Nanobody variants against a Flavobacteriaceae plasmid stabilization protein

The target is a plasmid stabilization protein from Flavobacteriaceae, or possibly one domain of it: MRIIWSVLSEKSYLNIIEQLFDKWGIQIVEKFELQVNELLKNIKNHNHICPKSIVLDLHKCVVNKHISLIYRVSKKGNIEIVLLIFNQSQHIF

The starting binder is a nanobody of 115 residues: QLQLVESGGGLVQAGGSMRLSCAASRNTGLYSMGWHRQAPGKQRELVAKIISRVTYYADSVKGRFTISRDNTKNTVYLQMNSLKVEDTAVYYCAAWSIVFSEPYWGQGTQVTVSS

Here is the predicted structure of the unmutated complex.
């Protein structure tokens, strides 16, 4: 089982890093990195730790009070990271 | 597998400058890249870190050291200015993936600052 990042998820992750740094500085960035890493570790170990949308076949995980991570599970059982979002942004979940 | 090769170390007088390079065997755009150092008898410590355009520096080197990345060459640099004897250490390049990977380490390059 592997974690696979789409181009969109990579761009959203790096954009969030830059925004967190600009607003709150490096300590918040480092905390966010650790939170994402721990979340992905937990997802990899269990596959279905986050609520699944019936309509979109996507899982939405809260990373912290500001940010969520969206993933799907492929037919091969790989974890495909789709997007990271700020919880206050426009989104369909 | 990612391989990291450091270069640029050597002997330098206090107050001098030196640039370390870390060549990666493949693209590291998503990797958090950094430099650690280990002086004799001491624990390895983080010196500088870069992800995207965001940089971090240990307090002991802030204002003197600059980390930068050239993604077209898969290379990370550490520019070290106003060197002090206390900066003497083996410097290791390190890379961390944002997914479940352990850090990748280079073999290290010796930096010796003489008074």

The site is mostly helical, with Ile3 and Trp5 coming from a strand. The target offers nonpolar surface at Tyr13, Leu14, Ile17, Phe21, Ile26 and Leu40, several acids, including Glu18, Glu30 and Glu33, and a positive charge at Lys41. The nanobody meets it with Leu30 in CDR1, residues between 49 and 56 in CDR2, and residues 98 to 100 in CDR3. Numbering runs sequentially along each chain, without an antibody scheme.

Every verdict on binding here comes from a prediction of the interface, so structures and outcomes alike are computed rather than measured. We compare each candidate with its parent, the best design so far.

We begin with valine 54 to isoleucine and threonine 55 to proline, and the candidate ranks worse. In the parent, Val54 of CDR2 rests on the target's Ile17 and Phe21, while Thr55 grazes Ile26. The candidate cannot be placed on the target with confidence, so its contacts are unknown. Proline may distort the loop, but we cannot separate the two edits.

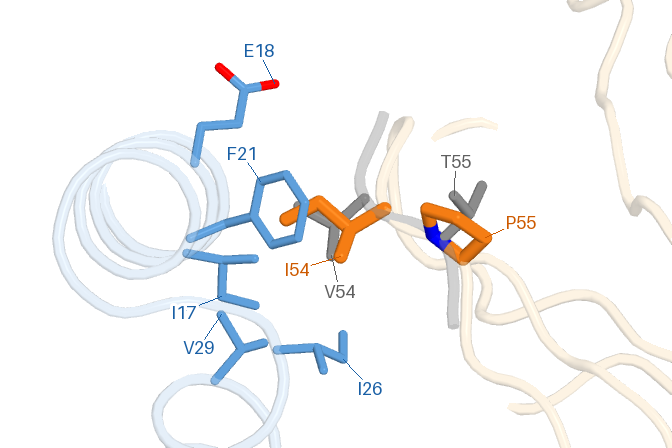
Valine 54 to isoleucine and threonine 55 to proline, with old side chains gray, new ones orange, and target residues, including Ile17, Phe21 and Ile26, blue. These views use one predicted model apiece and draw its polar contacts as dashes; some don't hold up in repeat predictions, and the text doesn't count them.

In CDR3, phenylalanine 100 to leucine with serine 101 to aspartate ranks better and becomes the parent. Phe100 lay against the target's Ile3, Leu40 and Lys41, yet neither new residue holds a steady contact. Elsewhere, the binder's Ile51 gains target Ile17, and its Val99 gains target Glu10. The binder may settle differently, but the contacts of the edited residues do not explain the gain.

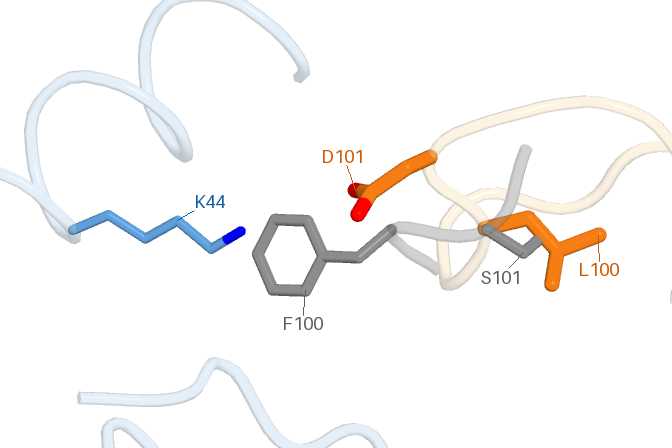
Phenylalanine 100 to leucine and serine 101 to aspartate near target Lys44, with the old binder laid onto the new pose.

Next come leucine 30 to lysine and arginine 53 to asparagine, which together rank worse. Leu30 sat against the target's Glu10, Lys11 and Leu14, whereas lysine only brushes Glu10. Arg53 formed salt bridges with target Glu18 and Asp22, and the shorter, neutral asparagine scarcely reaches Glu18. Either the lost packing or the lost charge pairing could be responsible.

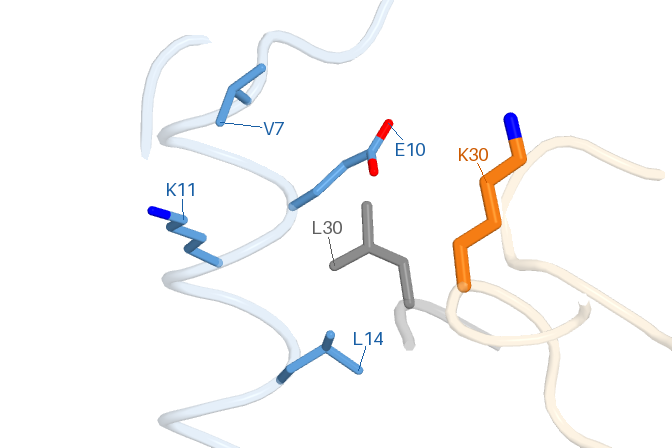
Leucine 30 to lysine beside target Glu10, Lys11 and Leu14.

With isoleucine 98 to valine and valine 99 to alanine, the candidate ranks far better, and both edits carry forward. Ile98 touched the target's Trp5, Tyr13 and Leu40. Val98 keeps these, adds Glu33, Val36 and Asn37, and makes a backbone hydrogen bond to Asn37. Ala99 gives up target Trp5 and Glu10 for only glancing contacts. Smaller side chains plausibly let CDR3 sit closer to the helix, though neither edit is tested alone.

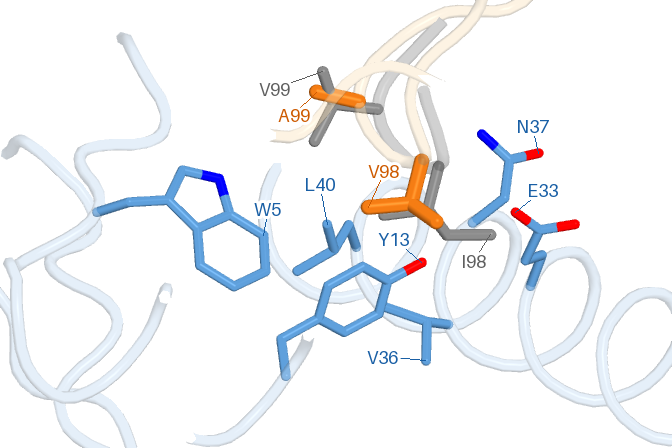
Isoleucine 98 to valine and valine 99 to alanine among target Trp5, Tyr13, Asn37 and Leu40, with the old binder laid onto the new pose.

Changing leucine 30 to glutamine and leucine 100 to glycine gives a candidate that ranks far worse. In this parent, Leu30 covers the target's Trp5, Glu10 and Tyr13, and the polar glutamine keeps only Glu10. Gly100 loses the backbone hydrogen bond to target Asn37, and the binder's Trp96 comes away from Glu33 and Asn37. Uncovered aromatic rings and a looser CDR3 may both contribute.

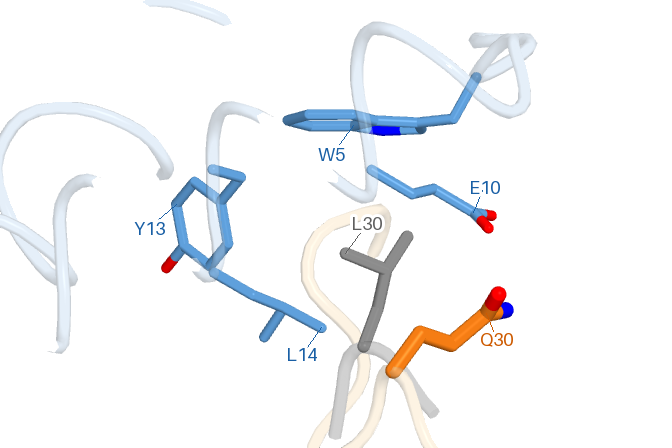
Leucine 30 to glutamine beside target Trp5, Glu10 and Tyr13.

Now take tyrosine 56 to arginine and alanine 99 to valine. This pair ranks better and gives us a new parent. Tyr56 leaned on the target's Ile26, and arginine keeps that contact while adding a salt bridge to Glu30. Valine, back at 99, covers target Ile3 and Trp5, which alanine did not. Both changes make chemical sense, and either could supply the gain.

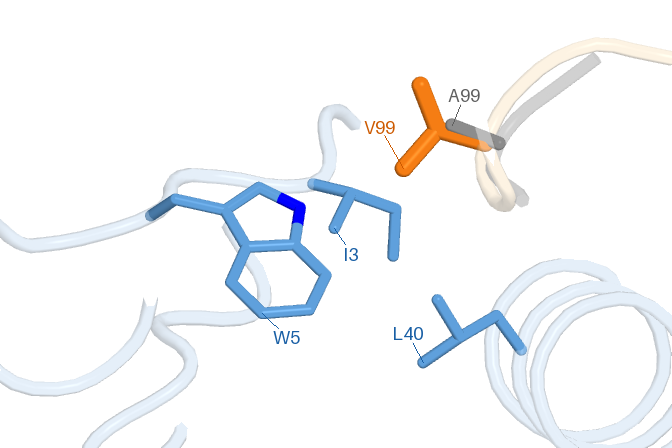
Alanine 99 to valine beside target Ile3, Trp5 and Leu40.

Arginine 53 to asparagine, this time with valine 98 to tyrosine, ranks far worse. Asn53 still touches the target's Glu18 but forms neither salt bridge. Tyr98 keeps only a contact with target Asn37, leaving the hollow lined by Trp5, Tyr13, Val36 and Leu40. The binder's Trp96 and Leu100 also lose their holds, which suggests that the ring is too large and displaces the loop.

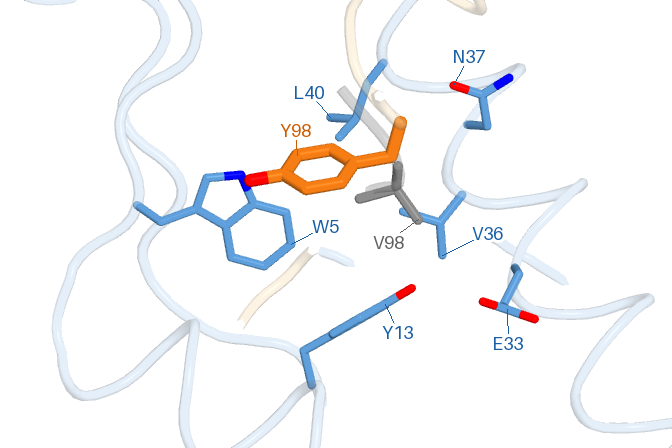
Valine 98 to tyrosine among target Trp5, Tyr13, Val36, Asn37 and Leu40.

When we change arginine 56 to histidine and aspartate 101 to glutamine, the result ranks far worse. His56 stays on the target's Ile26 but loses Glu30. Asp101, which in the present parent pairs with target Lys41, gives way to an amide that just grazes Lys44. Salt bridges disappear from both CDR2 and CDR3, a likely reason for the drop.

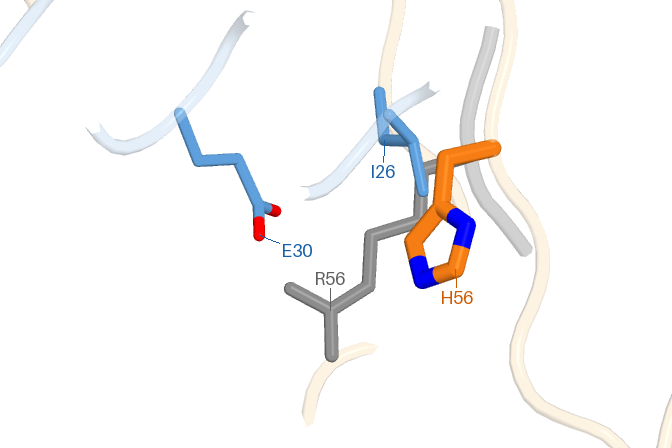
Arginine 56 to histidine beside target Ile26 and Glu30.

The candidate carrying glycine 29 to aspartate and aspartate 101 to isoleucine ranks far worse. Position 29 only skims the target's Leu14, before and after. Ile101 cannot pair with target Lys41 and finds no other lasting contact. That broken salt bridge is the visible loss, although a new acid at 29, near an acidic surface, may also cost something.

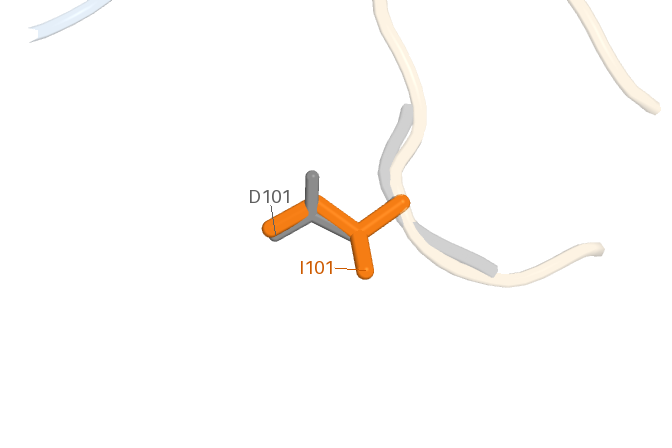
Aspartate 101 to isoleucine, with the old binder laid onto the new pose and no target residue near enough to draw.

At the same positions, glycine 29 to alanine and aspartate 101 to glutamate leave the ranking about the same, so the parent stays. Ala29 remains at the fringe, by the target's Leu14. Glu101 lies against target Lys41 and preserves the salt bridge. It seems that the negative charge at 101 matters more than the length of the side chain.

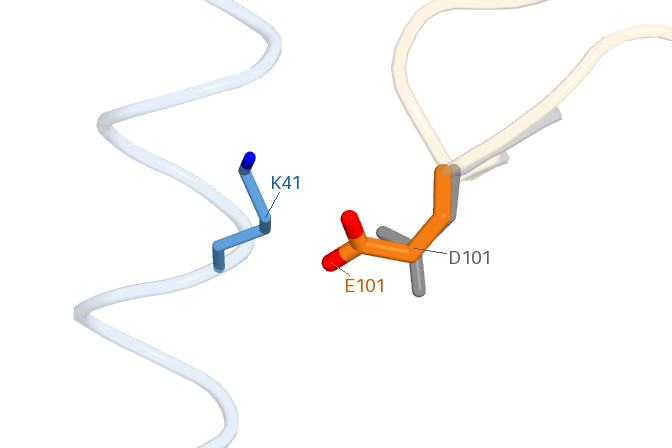
Aspartate 101 to glutamate beside target Lys41.

Valine 98 to tyrosine, now paired with leucine 100 to asparagine, ranks far worse. Here the tyrosine hydrogen-bonds to the target's Trp5 and touches Asn37 and Leu40, but it lacks valine's contacts with Tyr13, Glu33 and Val36. Both edited positions lose their backbone hydrogen bonds to Asn37. The new bond apparently cannot make up for a poorly seated loop.

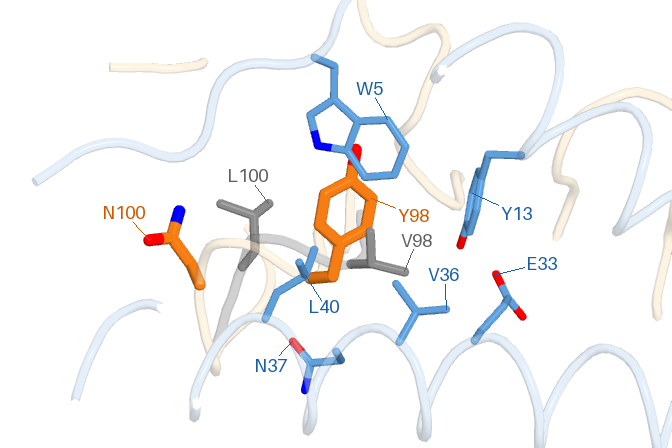
Valine 98 to tyrosine and leucine 100 to asparagine near target Trp5, Tyr13, Asn37 and Leu40.

With threonine 55 to valine and valine 99 to aspartate, the candidate ranks about level with the parent and is not kept. Position 55 still only brushes the target's Ile26. Asp99 stays against target Ile3 and exchanges packing on Trp5 for a hydrogen bond to it, while the binder's Val98 loses Leu40. These gains and losses may roughly cancel.

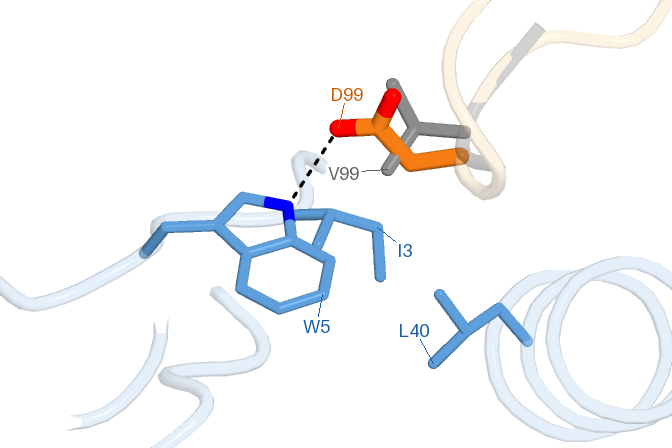
Valine 99 to aspartate beside target Ile3, Trp5 and Leu40.

Consider lysine 49 to glutamate with tryptophan 96 to histidine, which ranks far worse. Lys49 formed a salt bridge with the target's Glu30, and Trp96 lay across Glu33 and Asn37. Neither replacement keeps a stable contact, and the binder's Val98 loses Val36, Leu40 and its bond to Asn37. Charge repulsion and a smaller ring could each loosen the hold on this helix.

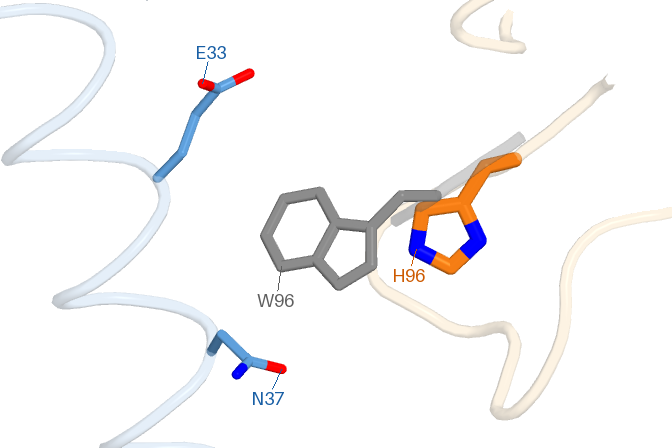
Tryptophan 96 to histidine beside target Glu33 and Asn37.

Lysine 49 to glycine and arginine 53 to lysine together rank far worse. Glycine has no side chain to offer the target's Glu30. Lys53 keeps its positive charge and touches target Glu18, yet it bridges to neither Glu18 nor Asp22, perhaps because it lacks arginine's broad, forked tip. CDR2 thus loses charge pairing at both positions.

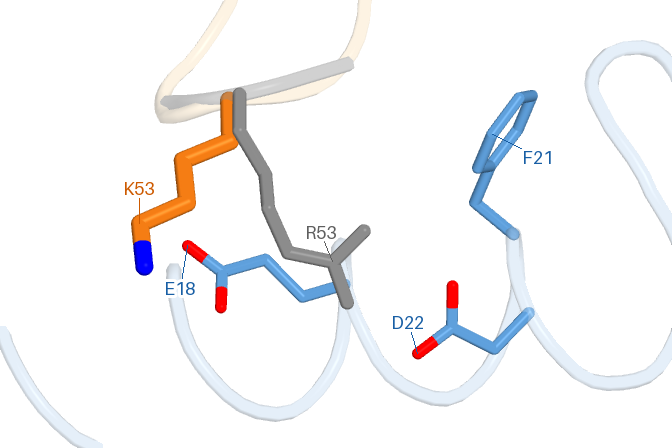
Arginine 53 to lysine beside target Glu18, Phe21 and Asp22.

For glycine 29 to methionine with arginine 53 to asparagine, the ranking is essentially unchanged, and we keep the parent. Asn53 trades the salt bridges for a hydrogen bond to the target's Glu18, while Met29 gains packing against Glu10 and Leu14. Methionine may be compensating, or Arg53 may matter less than it appears. In that case, the earlier drops with Asn53 would owe more to the accompanying edits.

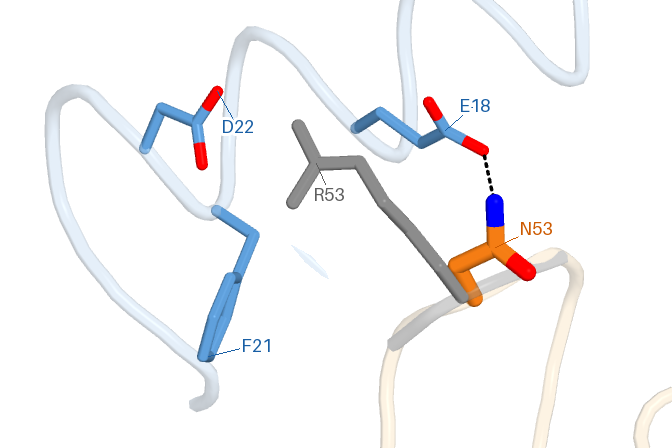
Arginine 53 to asparagine beside target Glu18, Phe21 and Asp22.

Leucine 30 to phenylalanine with serine 52 to alanine ranks about the same, and neither edit carries forward. Phe30 covers the target's Trp5, Glu10 and Tyr13 as leucine did, so another large nonpolar residue seems to fit. Ala52 stays against target Leu14 and Glu18 without serine's hydrogen bond. A new backbone hydrogen bond from the binder's Arg53 to Glu18 may offset that loss.

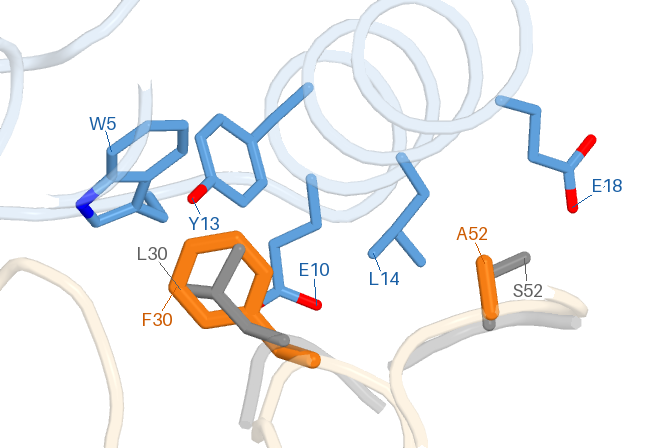
Leucine 30 to phenylalanine and serine 52 to alanine near target Trp5, Tyr13, Leu14 and Glu18.

The best design overall is the parent that came from tyrosine 56 to arginine and alanine 99 to valine: QLQLVESGGGLVQAGGSMRLSCAASRNTGLYSMGWHRQAPGKQRELVAKIISRVTRYADSVKGRFTISRDNTKNTVYLQMNSLKVEDTAVYYCAAWSVVLDEPYWGQGTQVTVSS

It differs from the start at Arg56, Val98, Leu100 and Asp101. It ranks far better than the start, and its interface is predicted with confidence.

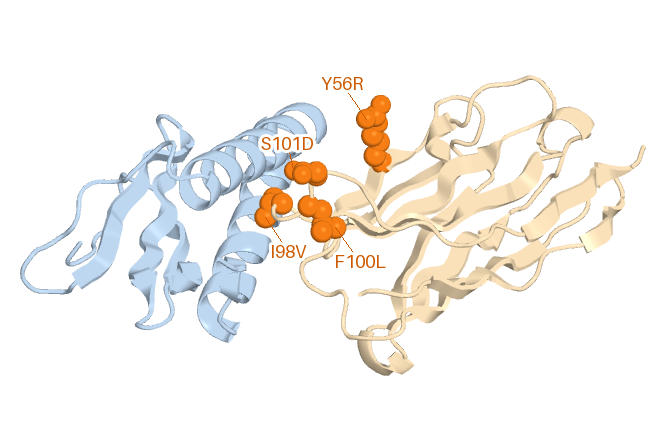
The whole final complex, with the target pale blue, the binder pale orange, and the side chains that differ from the start as orange spheres.

So what does this target want from a binder? The predictions favor a compact nonpolar residue, valine, at binder position 98, seated among the target's Trp5, Tyr13, Val36 and Leu40. They favor a CDR3 close enough for backbone hydrogen bonds from 98 and 100 to target Asn37, with the binder's Trp96 alongside. At binder position 30, leucine or phenylalanine covers the target's aromatic rings, while Ile51 and Val54 supply nonpolar contact from CDR2.

Around that core, the predictions favor complementary charges: the binder's Lys49 and Arg56 for target Glu30, and aspartate or glutamate at 101 for target Lys41. The binder's Arg53 suits target Glu18 and Asp22, though it can be replaced in at least one setting, and positions 29, 52 and 99 allow some variety.

The changes to avoid appear to be tyrosine at 98, polar residues at 30, proline at 55, and loss of the charges at 49, 56 or 101. Since the edits came in pairs, each of these is an inference about predicted binding.